The target is a bacterial NIPSNAP domain-containing protein, or possibly one domain of it.

Target sequence: MIPPIHQLRIYEIPKENKQVFLERFRDHALRIMKKYGFTIVAIWESEFKEKAEFVYLLEWKDETSMKLAWEGFMSDNEWKEIKAKTAKLHGNFVNSIEDRTLRLTEFSPEKGLLK

Starting minibinder sequence: NIKNMTEEEVIKKIFETYDKIIDVMKKYGFKNYQEFKEKSKKDPKLRKIADELEKYRKELRKLLRR

Modelled complex:
């Protein structure tokens, strides 16, 4: 069995739009991502050096599945429409995104992160 | 009846309501949604639109939790 890969996403969000970003993610992004086969392990918010951060961890079967899912999600007409409308309503939503592919080590206490 | 709406129908209403707010912001020169919200506290026509959005957002959350 080939071990899954993980993808860590770290967003820096303008503080004035953090709540609206969280609501958009909760109400729209999550359900659209599910349509494209995203598996979300966990979602966090944090504050680092007075900057608001939104962090989530994804699990993928392999890199091909990850790439196809992201292409589908980013091309989704509903997702594109909500992004365009919320940008008109609120302005800038994201200052930066960090994206890291991770693989569990054999000595990790957990062999899978889902459940 | 909002209680009988599907998830897709509720989302469509949310998007329509976003469009109403965007049009109002353009018409009145509001800089952003925050200004729309502040003005809606004192204008019944704007408050109706703001309340409509919250009504559909609340219904969507109920549908997504089922």
């Amino acid at each position: 069995m080939i071990p899954p890969i993980h993808q860590l996403r770290i967003y820096e969000i303008p503080k004035e739009n953090k709540q609206v970003f969280l609501e958009r993610f909760r109400d729209h992004a999550l359900r659209i991502m599910k349509k494209y086969g995203f598996t979300i392990v966990a979602i966090w918010e944090s504050e680092f050096k007075e900057k608001a951060e939104f962090v989530y961890l994804l699990e993928w079967k392999d890199e091909t599945s990850m790439k196809l899912a992201w292409e589908g999600f980013m091309s989704d007409n509903e997702w594109k429409e909500i992004k365009a409308k919320t940008a008109k309503l609120h302005g800038n939503f994201v200052n930066s995104i960090e994206d890291r592919t991770l693989r569990l080590t054999e000595f990790s206490p957990e062999k899978g992160l889902l459940k | 009846n909002i209680k009988n709406m599907t998830e897709e129908e509720v989302i469509k209403k949310i998007f329509e309501t976003y469009d109403k707010i965007i049009d109002v912001m353009k018409k009145y020169g509001f800089k952003n949604y925050q200004e729309f919200k502040e003005k809606s506290k004192k204008d019944p026509k704007l408050r109706k639109i703001a309340d409509e959005l919250e009504k559909y957002r609340k219904e969507l959350r109920k549908l997504l939790r089922r």

Every structure and binding effect described here is predicted by computation, not measured.

Trial 1. What happens when the binder takes the substitution tyrosine 18 to phenylalanine, in its first helix?

Prediction: The variant is expected to be a much weaker binder than the starting design. Tyr18 rests against target Lys85 and Leu89, whereas with Phe18 the binder cannot be placed reliably. Only a hydroxyl is removed, so that group probably matters, although the starting contacts do not show why.

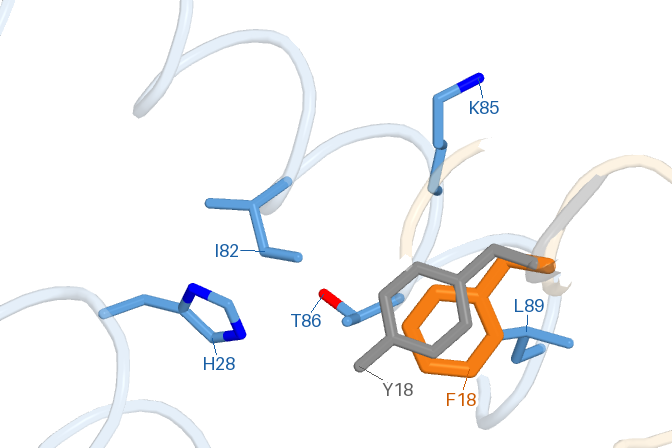
Tyrosine 18 (gray) to phenylalanine (orange), with the variant overlaid on the earlier pose and target His28, Ile82, Lys85, Thr86 and Leu89 in blue. Throughout, dashed lines are the polar contacts of just the one model drawn; some don't hold up in repeat predictions, and the text doesn't count them.

Trial 2. How does isoleucine 22 to glutamate, a turn further along the binder's helix, fare?

Prediction: It scores far below the start. Ile22 lies against target Lys85, Lys88 and Leu89, and the variant has no dependable bound position. The lysines might seem to invite an acid, but their hydrocarbon stems and the leucine probably form a greasy surface.

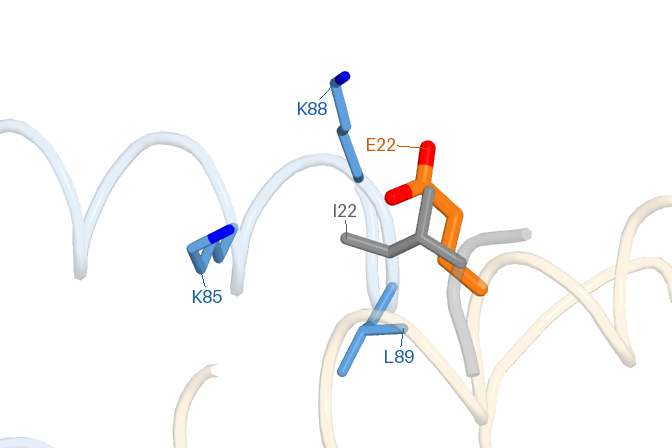
Isoleucine 22 to glutamate, beside target Lys85, Lys88 and Leu89.

Trial 3. What follows from pairing isoleucine 22 to leucine with methionine 25 to isoleucine in the binder's first helix?

Prediction: The modelled interaction gets much weaker. Leu22 keeps target Lys88 and Leu89 but loses Lys85, as does binder Phe15. Ile25 only grazes target Leu89, which Met25 packed against. Shape seems to matter as well as hydrophobicity, though neither substitution can be blamed alone.

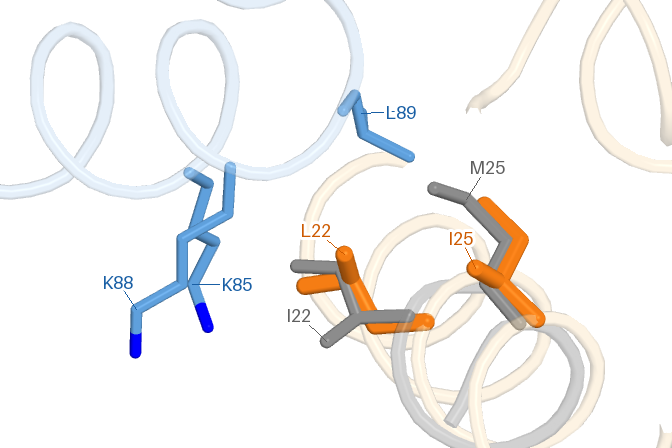
Isoleucine 22 to leucine and methionine 25 to isoleucine, with target Lys85, Lys88 and Leu89.

Trial 4. What does arginine 61 to lysine do in the binder's third helix?

Prediction: It is predicted to diminish binding. Arg61 packs against target Arg26 despite their shared positive charge. Lys61 stays near that charge but loses the packing, perhaps because it lacks arginine's broad, flat end group.

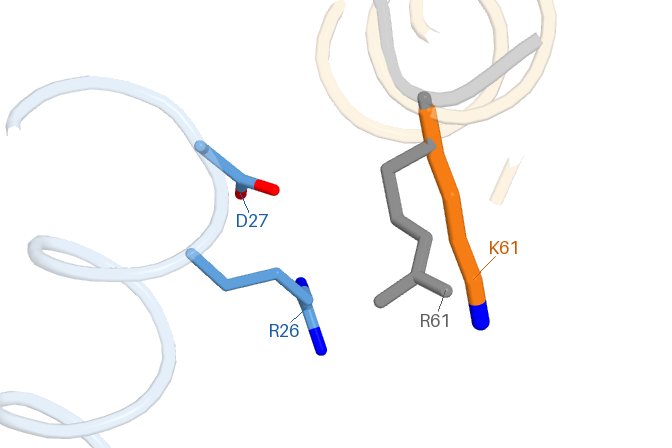
Arginine 61 to lysine, near target Arg26 and Asp27.

Trial 5. How does the binder respond to isoleucine 21 to leucine, in the first helix, together with arginine 61 to methionine?

Prediction: The pair scores below the start. Leu21 still meets target Leu89, and Met61 lies on target Arg26 without the charge repulsion. Binder Tyr18 gains a hydrogen bond to target His28, and binder Arg57 and Leu60 reach target Asp27. However, binder Phe15 and Tyr33 lose their packing on target Lys85 and Leu89, respectively. Those losses may outweigh the gains, but each substitution's share is unknown.

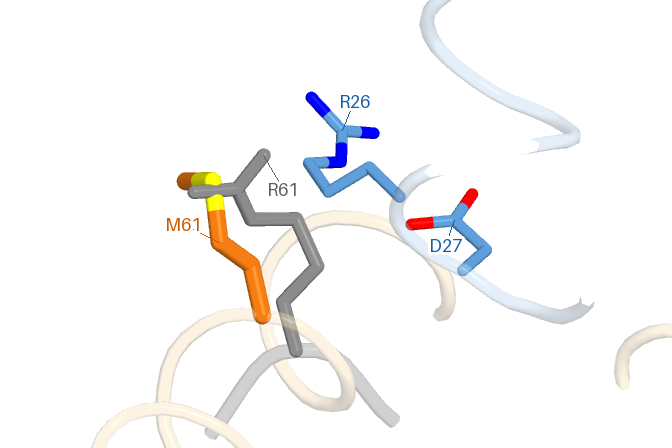
Arginine 61 to methionine, near target Arg26 and Asp27.

Trial 6. What is the effect of aspartate 19 to proline plus arginine 57 to proline, in the binder's first and third helices?

Prediction: A far weaker binder is expected. Asp19 and Arg57 form salt bridges with target Lys85 and Glu23, respectively, and the variant yields no trustworthy complex. Proline has neither a charge nor a backbone amide hydrogen, so the helices may suffer along with the bridges.

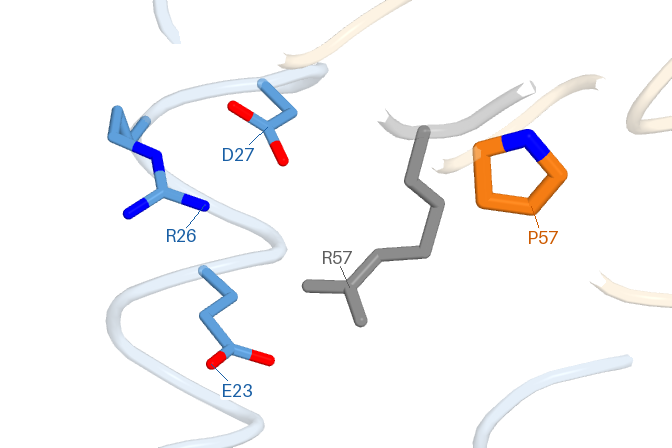
Arginine 57 to proline, with the variant overlaid on the earlier pose beside target Glu23, Arg26 and Asp27.

Trial 7. What comes of glutamate 7 to glutamine with methionine 25 to leucine, both in the binder's first helix?

Prediction: The modelled interaction gets stronger, and this variant becomes the current lead. Position 7 only brushes target Arg31 before and after, while Leu25 packs against target Leu89 as Met25 did. The contacts do not explain the gain or show which substitution supplies it.

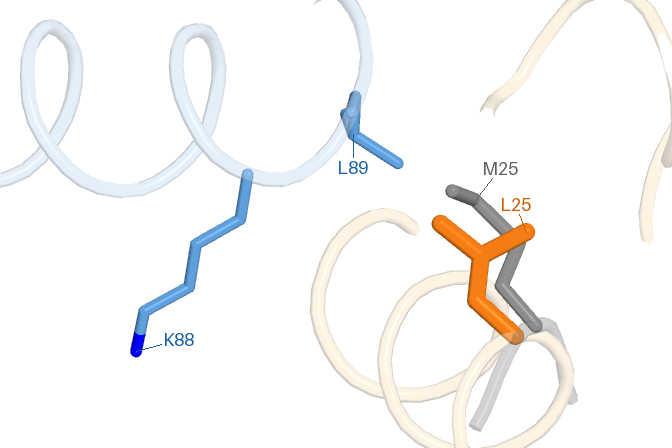
Methionine 25 to leucine, beside target Lys88 and Leu89.

Trial 8. How does phenylalanine 15 to asparagine, in the first helix, affect the current lead?

Prediction: It is predicted to diminish binding. Phe15 spans target Glu78, Glu81, Ile82 and Lys85, whereas Asn15 hardly reaches the last two. Binder Tyr18 trades target Ile82 for Thr86 and a hydrogen bond to His28. A small polar side chain probably covers the hydrophobic Ile82 poorly.

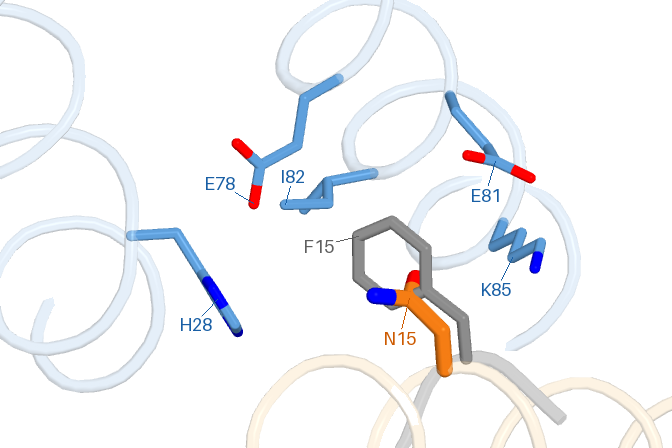
Phenylalanine 15 to asparagine, among target His28, Glu78, Glu81, Ile82 and Lys85.

Trial 9. What if the binder takes both aspartate 19 to glutamate and isoleucine 22 to valine?

Prediction: The variant scores far below the current lead. Asp19 bridges to target Lys85 and Ile22 sits on target Lys85, Lys88 and Leu89, but the new pair gives no credible docking. Lengthening the acid, shortening the hydrophobic side chain, or both may spoil a close fit.

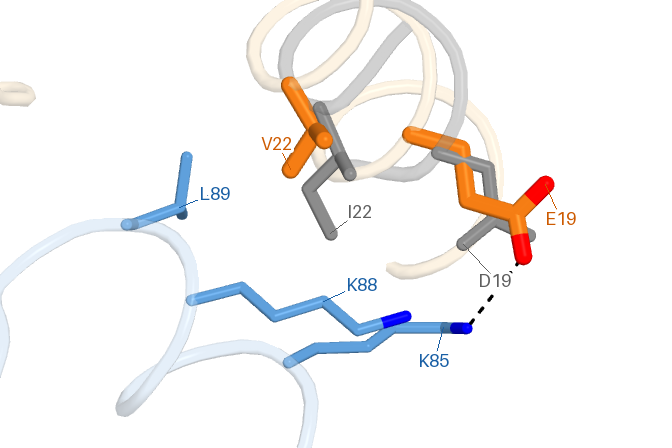
Isoleucine 22 to valine and aspartate 19 to glutamate, with target Lys85, Lys88 and Leu89.

Trial 10. Where does isoleucine 22 to aspartate leave the binder?

Prediction: It is expected to bind much more weakly. The packing on target Lys85, Lys88 and Leu89 gives way to an uncertain placement. As with glutamate, the likely difficulty is a charged group where the target offers nonpolar contact.

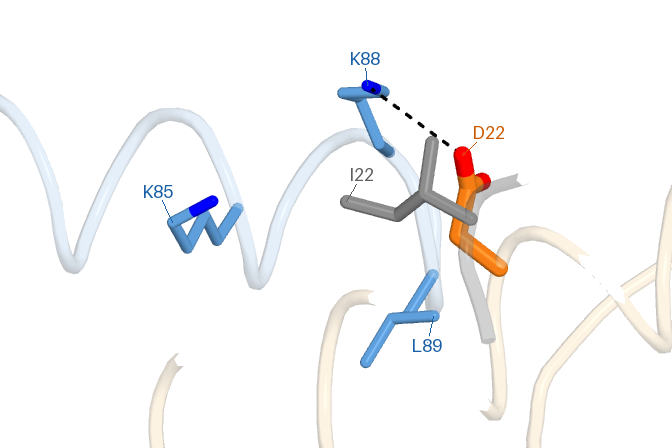
Isoleucine 22 to aspartate, beside target Lys85, Lys88 and Leu89.

Trial 11. What does arginine 57 to lysine do in the binder's third helix?

Prediction: It is predicted to boost binding and joins the current lead. Arg57 bridges to target Glu23 but also sits near the positive target Arg26. Lys57 keeps the bridge, packs against Glu23 and no longer crowds Arg26, so it plausibly preserves the attraction with less repulsion.

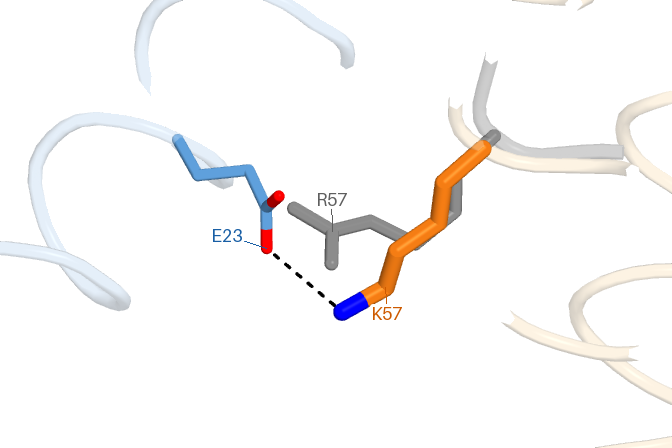
Arginine 57 to lysine, next to target Glu23.

Trial 12. How does the binder fare with phenylalanine 15 to leucine?

Prediction: It scores above the current lead and replaces it. Of the ring's target partners, Glu78, Glu81, Ile82 and Lys85, Leu15 retains only Ile82. Binder Tyr18 leaves Ile82, and binder Asp19 adds packing on Lys85. Leucine may suit the hydrophobic spot without pressing a large ring among charged neighbours.

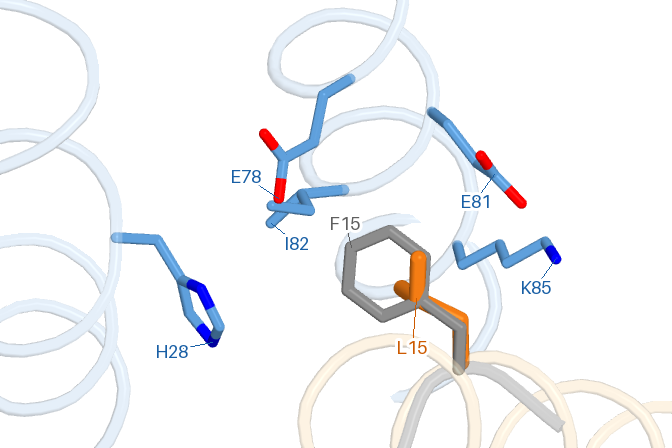
Phenylalanine 15 to leucine, among target His28, Glu78, Glu81, Ile82 and Lys85.

Trial 13. What results from isoleucine 21 to histidine in the binder?

Prediction: The modelled interaction gets far weaker. His21 still contacts target Leu89, but binder Tyr33 stops packing there, binder Ile11 leaves target His28, and binder Lys57 loses its bridge to target Glu23. Binder Arg65 also nears the like-charged target Arg26. The more polar ring may shift the whole interface, and a new hydrogen bond from binder Tyr18 to His28 does not make up for it.

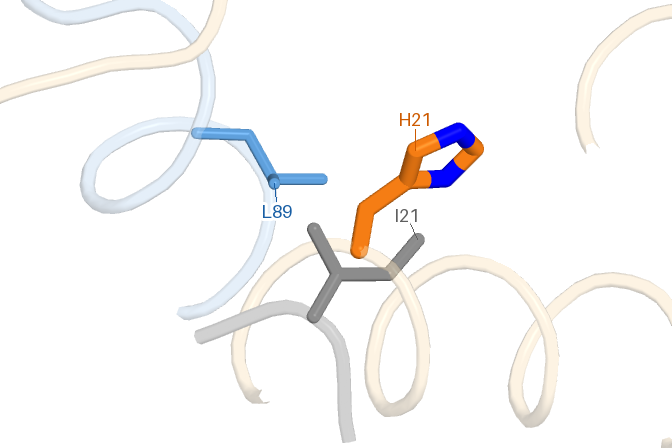
Isoleucine 21 to histidine, next to target Leu89.

Trial 14. What about leucine 64 to lysine, near the end of the binder's third helix?

Prediction: This is expected to be a weaker binder. Lys64 keeps leucine's packing on target Asp27 and adds a hydrogen bond to its backbone, but brings a positive charge near target Arg31. Binder Arg61 also loses the salt bridge it makes with Asp27 in the current lead. These electrostatic costs probably exceed the gain.

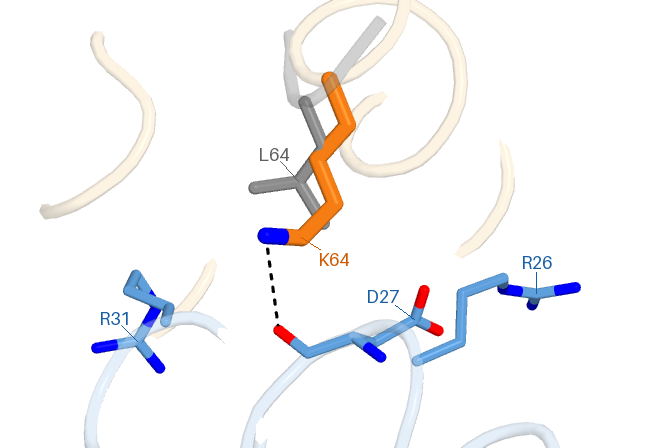
Leucine 64 to lysine, with target Arg26, Asp27 and Arg31.

Trial 15. How do lysine 57 to leucine and arginine 61 to glutamate act together in the binder?

Prediction: They are predicted to diminish binding sharply. Lys57 bridges to target Glu23, and Arg61 to both Glu23 and Asp27. Leu57 merely skims target Asp27, and Glu61 scarcely meets target Arg26. Losing both positive charges opposite the acids is the likely cause, though this trial cannot separate them.

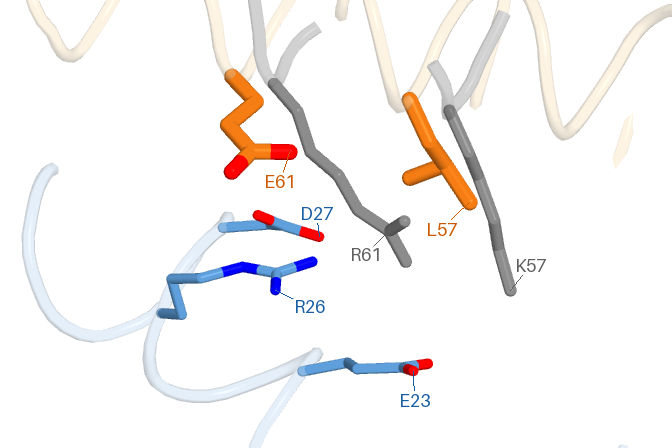
Arginine 61 to glutamate and lysine 57 to leucine, with target Glu23, Arg26 and Asp27.

Trial 16. What does the binder's arginine 61 to glutamate do alone?

Prediction: It scores far below the current lead. An acid might have paired with target Arg26, but Glu61 finds no lasting partner, and the bridges to target Glu23 and Asp27 vanish. Binder Lys57 loses its bridge too, and binder Leu25 comes off target Leu89. The target's acids seem to set the charge preference here.

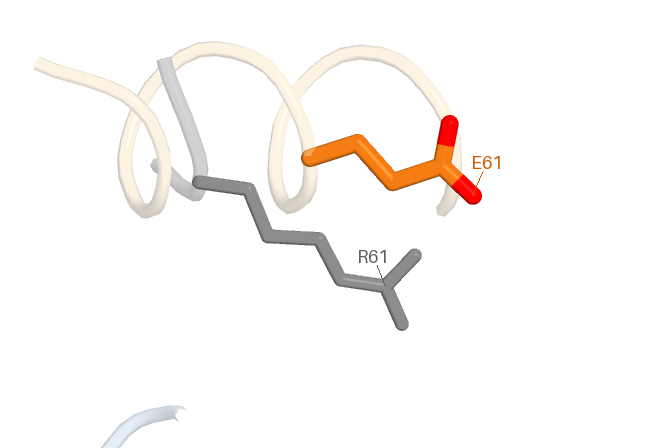
Arginine 61 to glutamate, with the old binder overlaid on the new pose and no target residue near enough to draw.

Trial 17. What happens with lysine 48 to tryptophan plus leucine 64 to lysine, both in the binder's third helix?

Prediction: The modelled interaction gets much weaker. Lys64 again lies on target Asp27 and near target Arg31, and binder Arg61 loses its Asp27 bridge. The drop exceeds that for Lys64 alone, suggesting an added cost from Trp48. Position 48 has no consistent target contact in either form, so the reason is unclear.

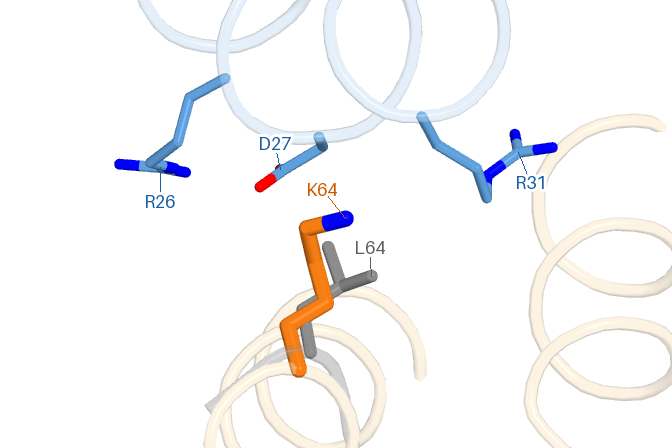
Leucine 64 to lysine, beside target Arg26, Asp27 and Arg31.

Trial 18. How does leucine 15 to isoleucine change the binder's standing?

Prediction: The variant scores below the current lead. Ile15 keeps target Ile82 and adds Glu81 and Lys85, while binder Ile11 loses target His28. Branching closer to the backbone may alter how the helix sits, so touching more residues need not mean fitting better.

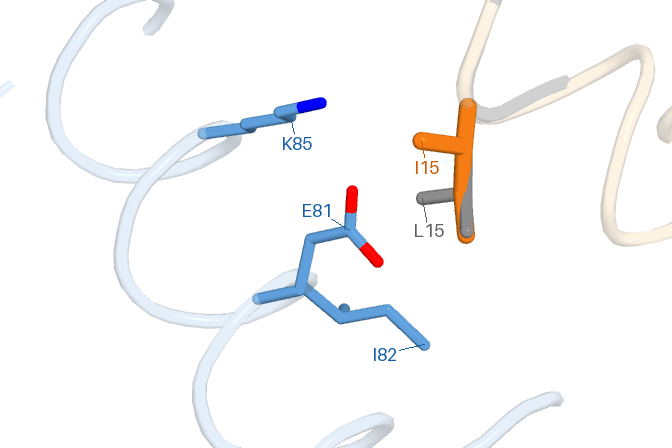
Leucine 15 to isoleucine, with target Glu81, Ile82 and Lys85.

Trial 19. What is the effect of isoleucine 11 to valine, in the binder's first helix?

Prediction: Modelled binding is about unchanged, and the current lead keeps Ile11. Isoleucine touches target His28 and Arg31, whereas valine keeps only His28, and binder Leu15 picks up target Glu81. The position appears to tolerate a slightly smaller hydrophobic side chain.

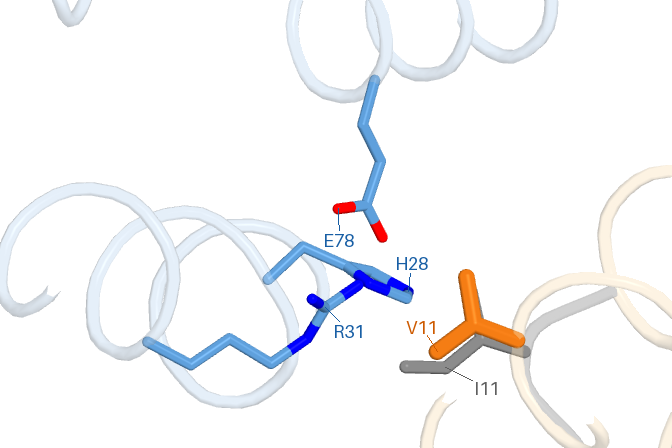
Isoleucine 11 to valine, near target His28, Arg31 and Glu78.

The best design overall comes from trial 12 and is expected to be a much stronger binder than the start, with a confidently predicted interface. It carries glutamate 7 to glutamine, phenylalanine 15 to leucine, methionine 25 to leucine and arginine 57 to lysine.

Final sequence: NIKNMTQEEVIKKILETYDKIIDVLKKYGFKNYQEFKEKSKKDPKLRKIADELEKYKKELRKLLRR

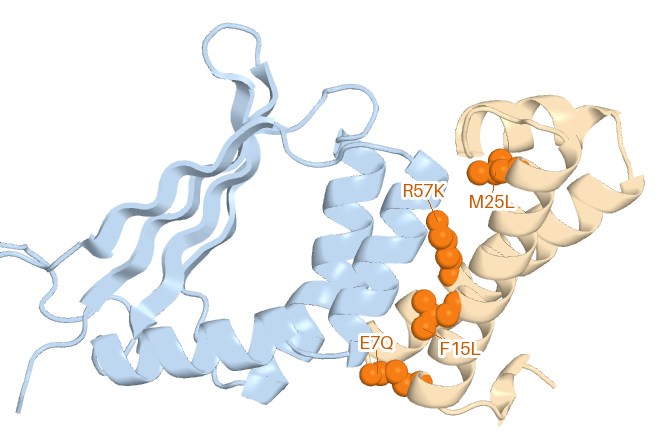
The final complex, with the target pale blue, the binder pale orange and the side chains that differ from the start as orange spheres.

The predictions favor a binder whose first helix lays a closely fitted hydrophobic face along target Ile82, Lys85, Lys88 and Leu89. Binder Tyr18, Ile21, Ile22 and Leu25 gather around target Leu89, while Tyr33, from the binder's second helix, makes a backbone hydrogen bond to it and packs on target His90. Binder position 18 prefers tyrosine to phenylalanine, and position 15 does best with leucine among the residues tried. Binder Asp19 pairs with target Lys85, and position 11 accepts isoleucine or valine against target His28.

On the binder's third helix, the predictions favor positive charges facing target Glu23 and Asp27, specifically lysine at 57 and arginine at 61, with an uncharged leucine at 64. They disfavor acids at binder positions 22 and 61, asparagine at 15, histidine at 21 and lysine at 64. Helical prolines, tryptophan at 48, glutamate at 19 and leucine or valine at 22 also warrant caution, though each appears only in a combined substitution.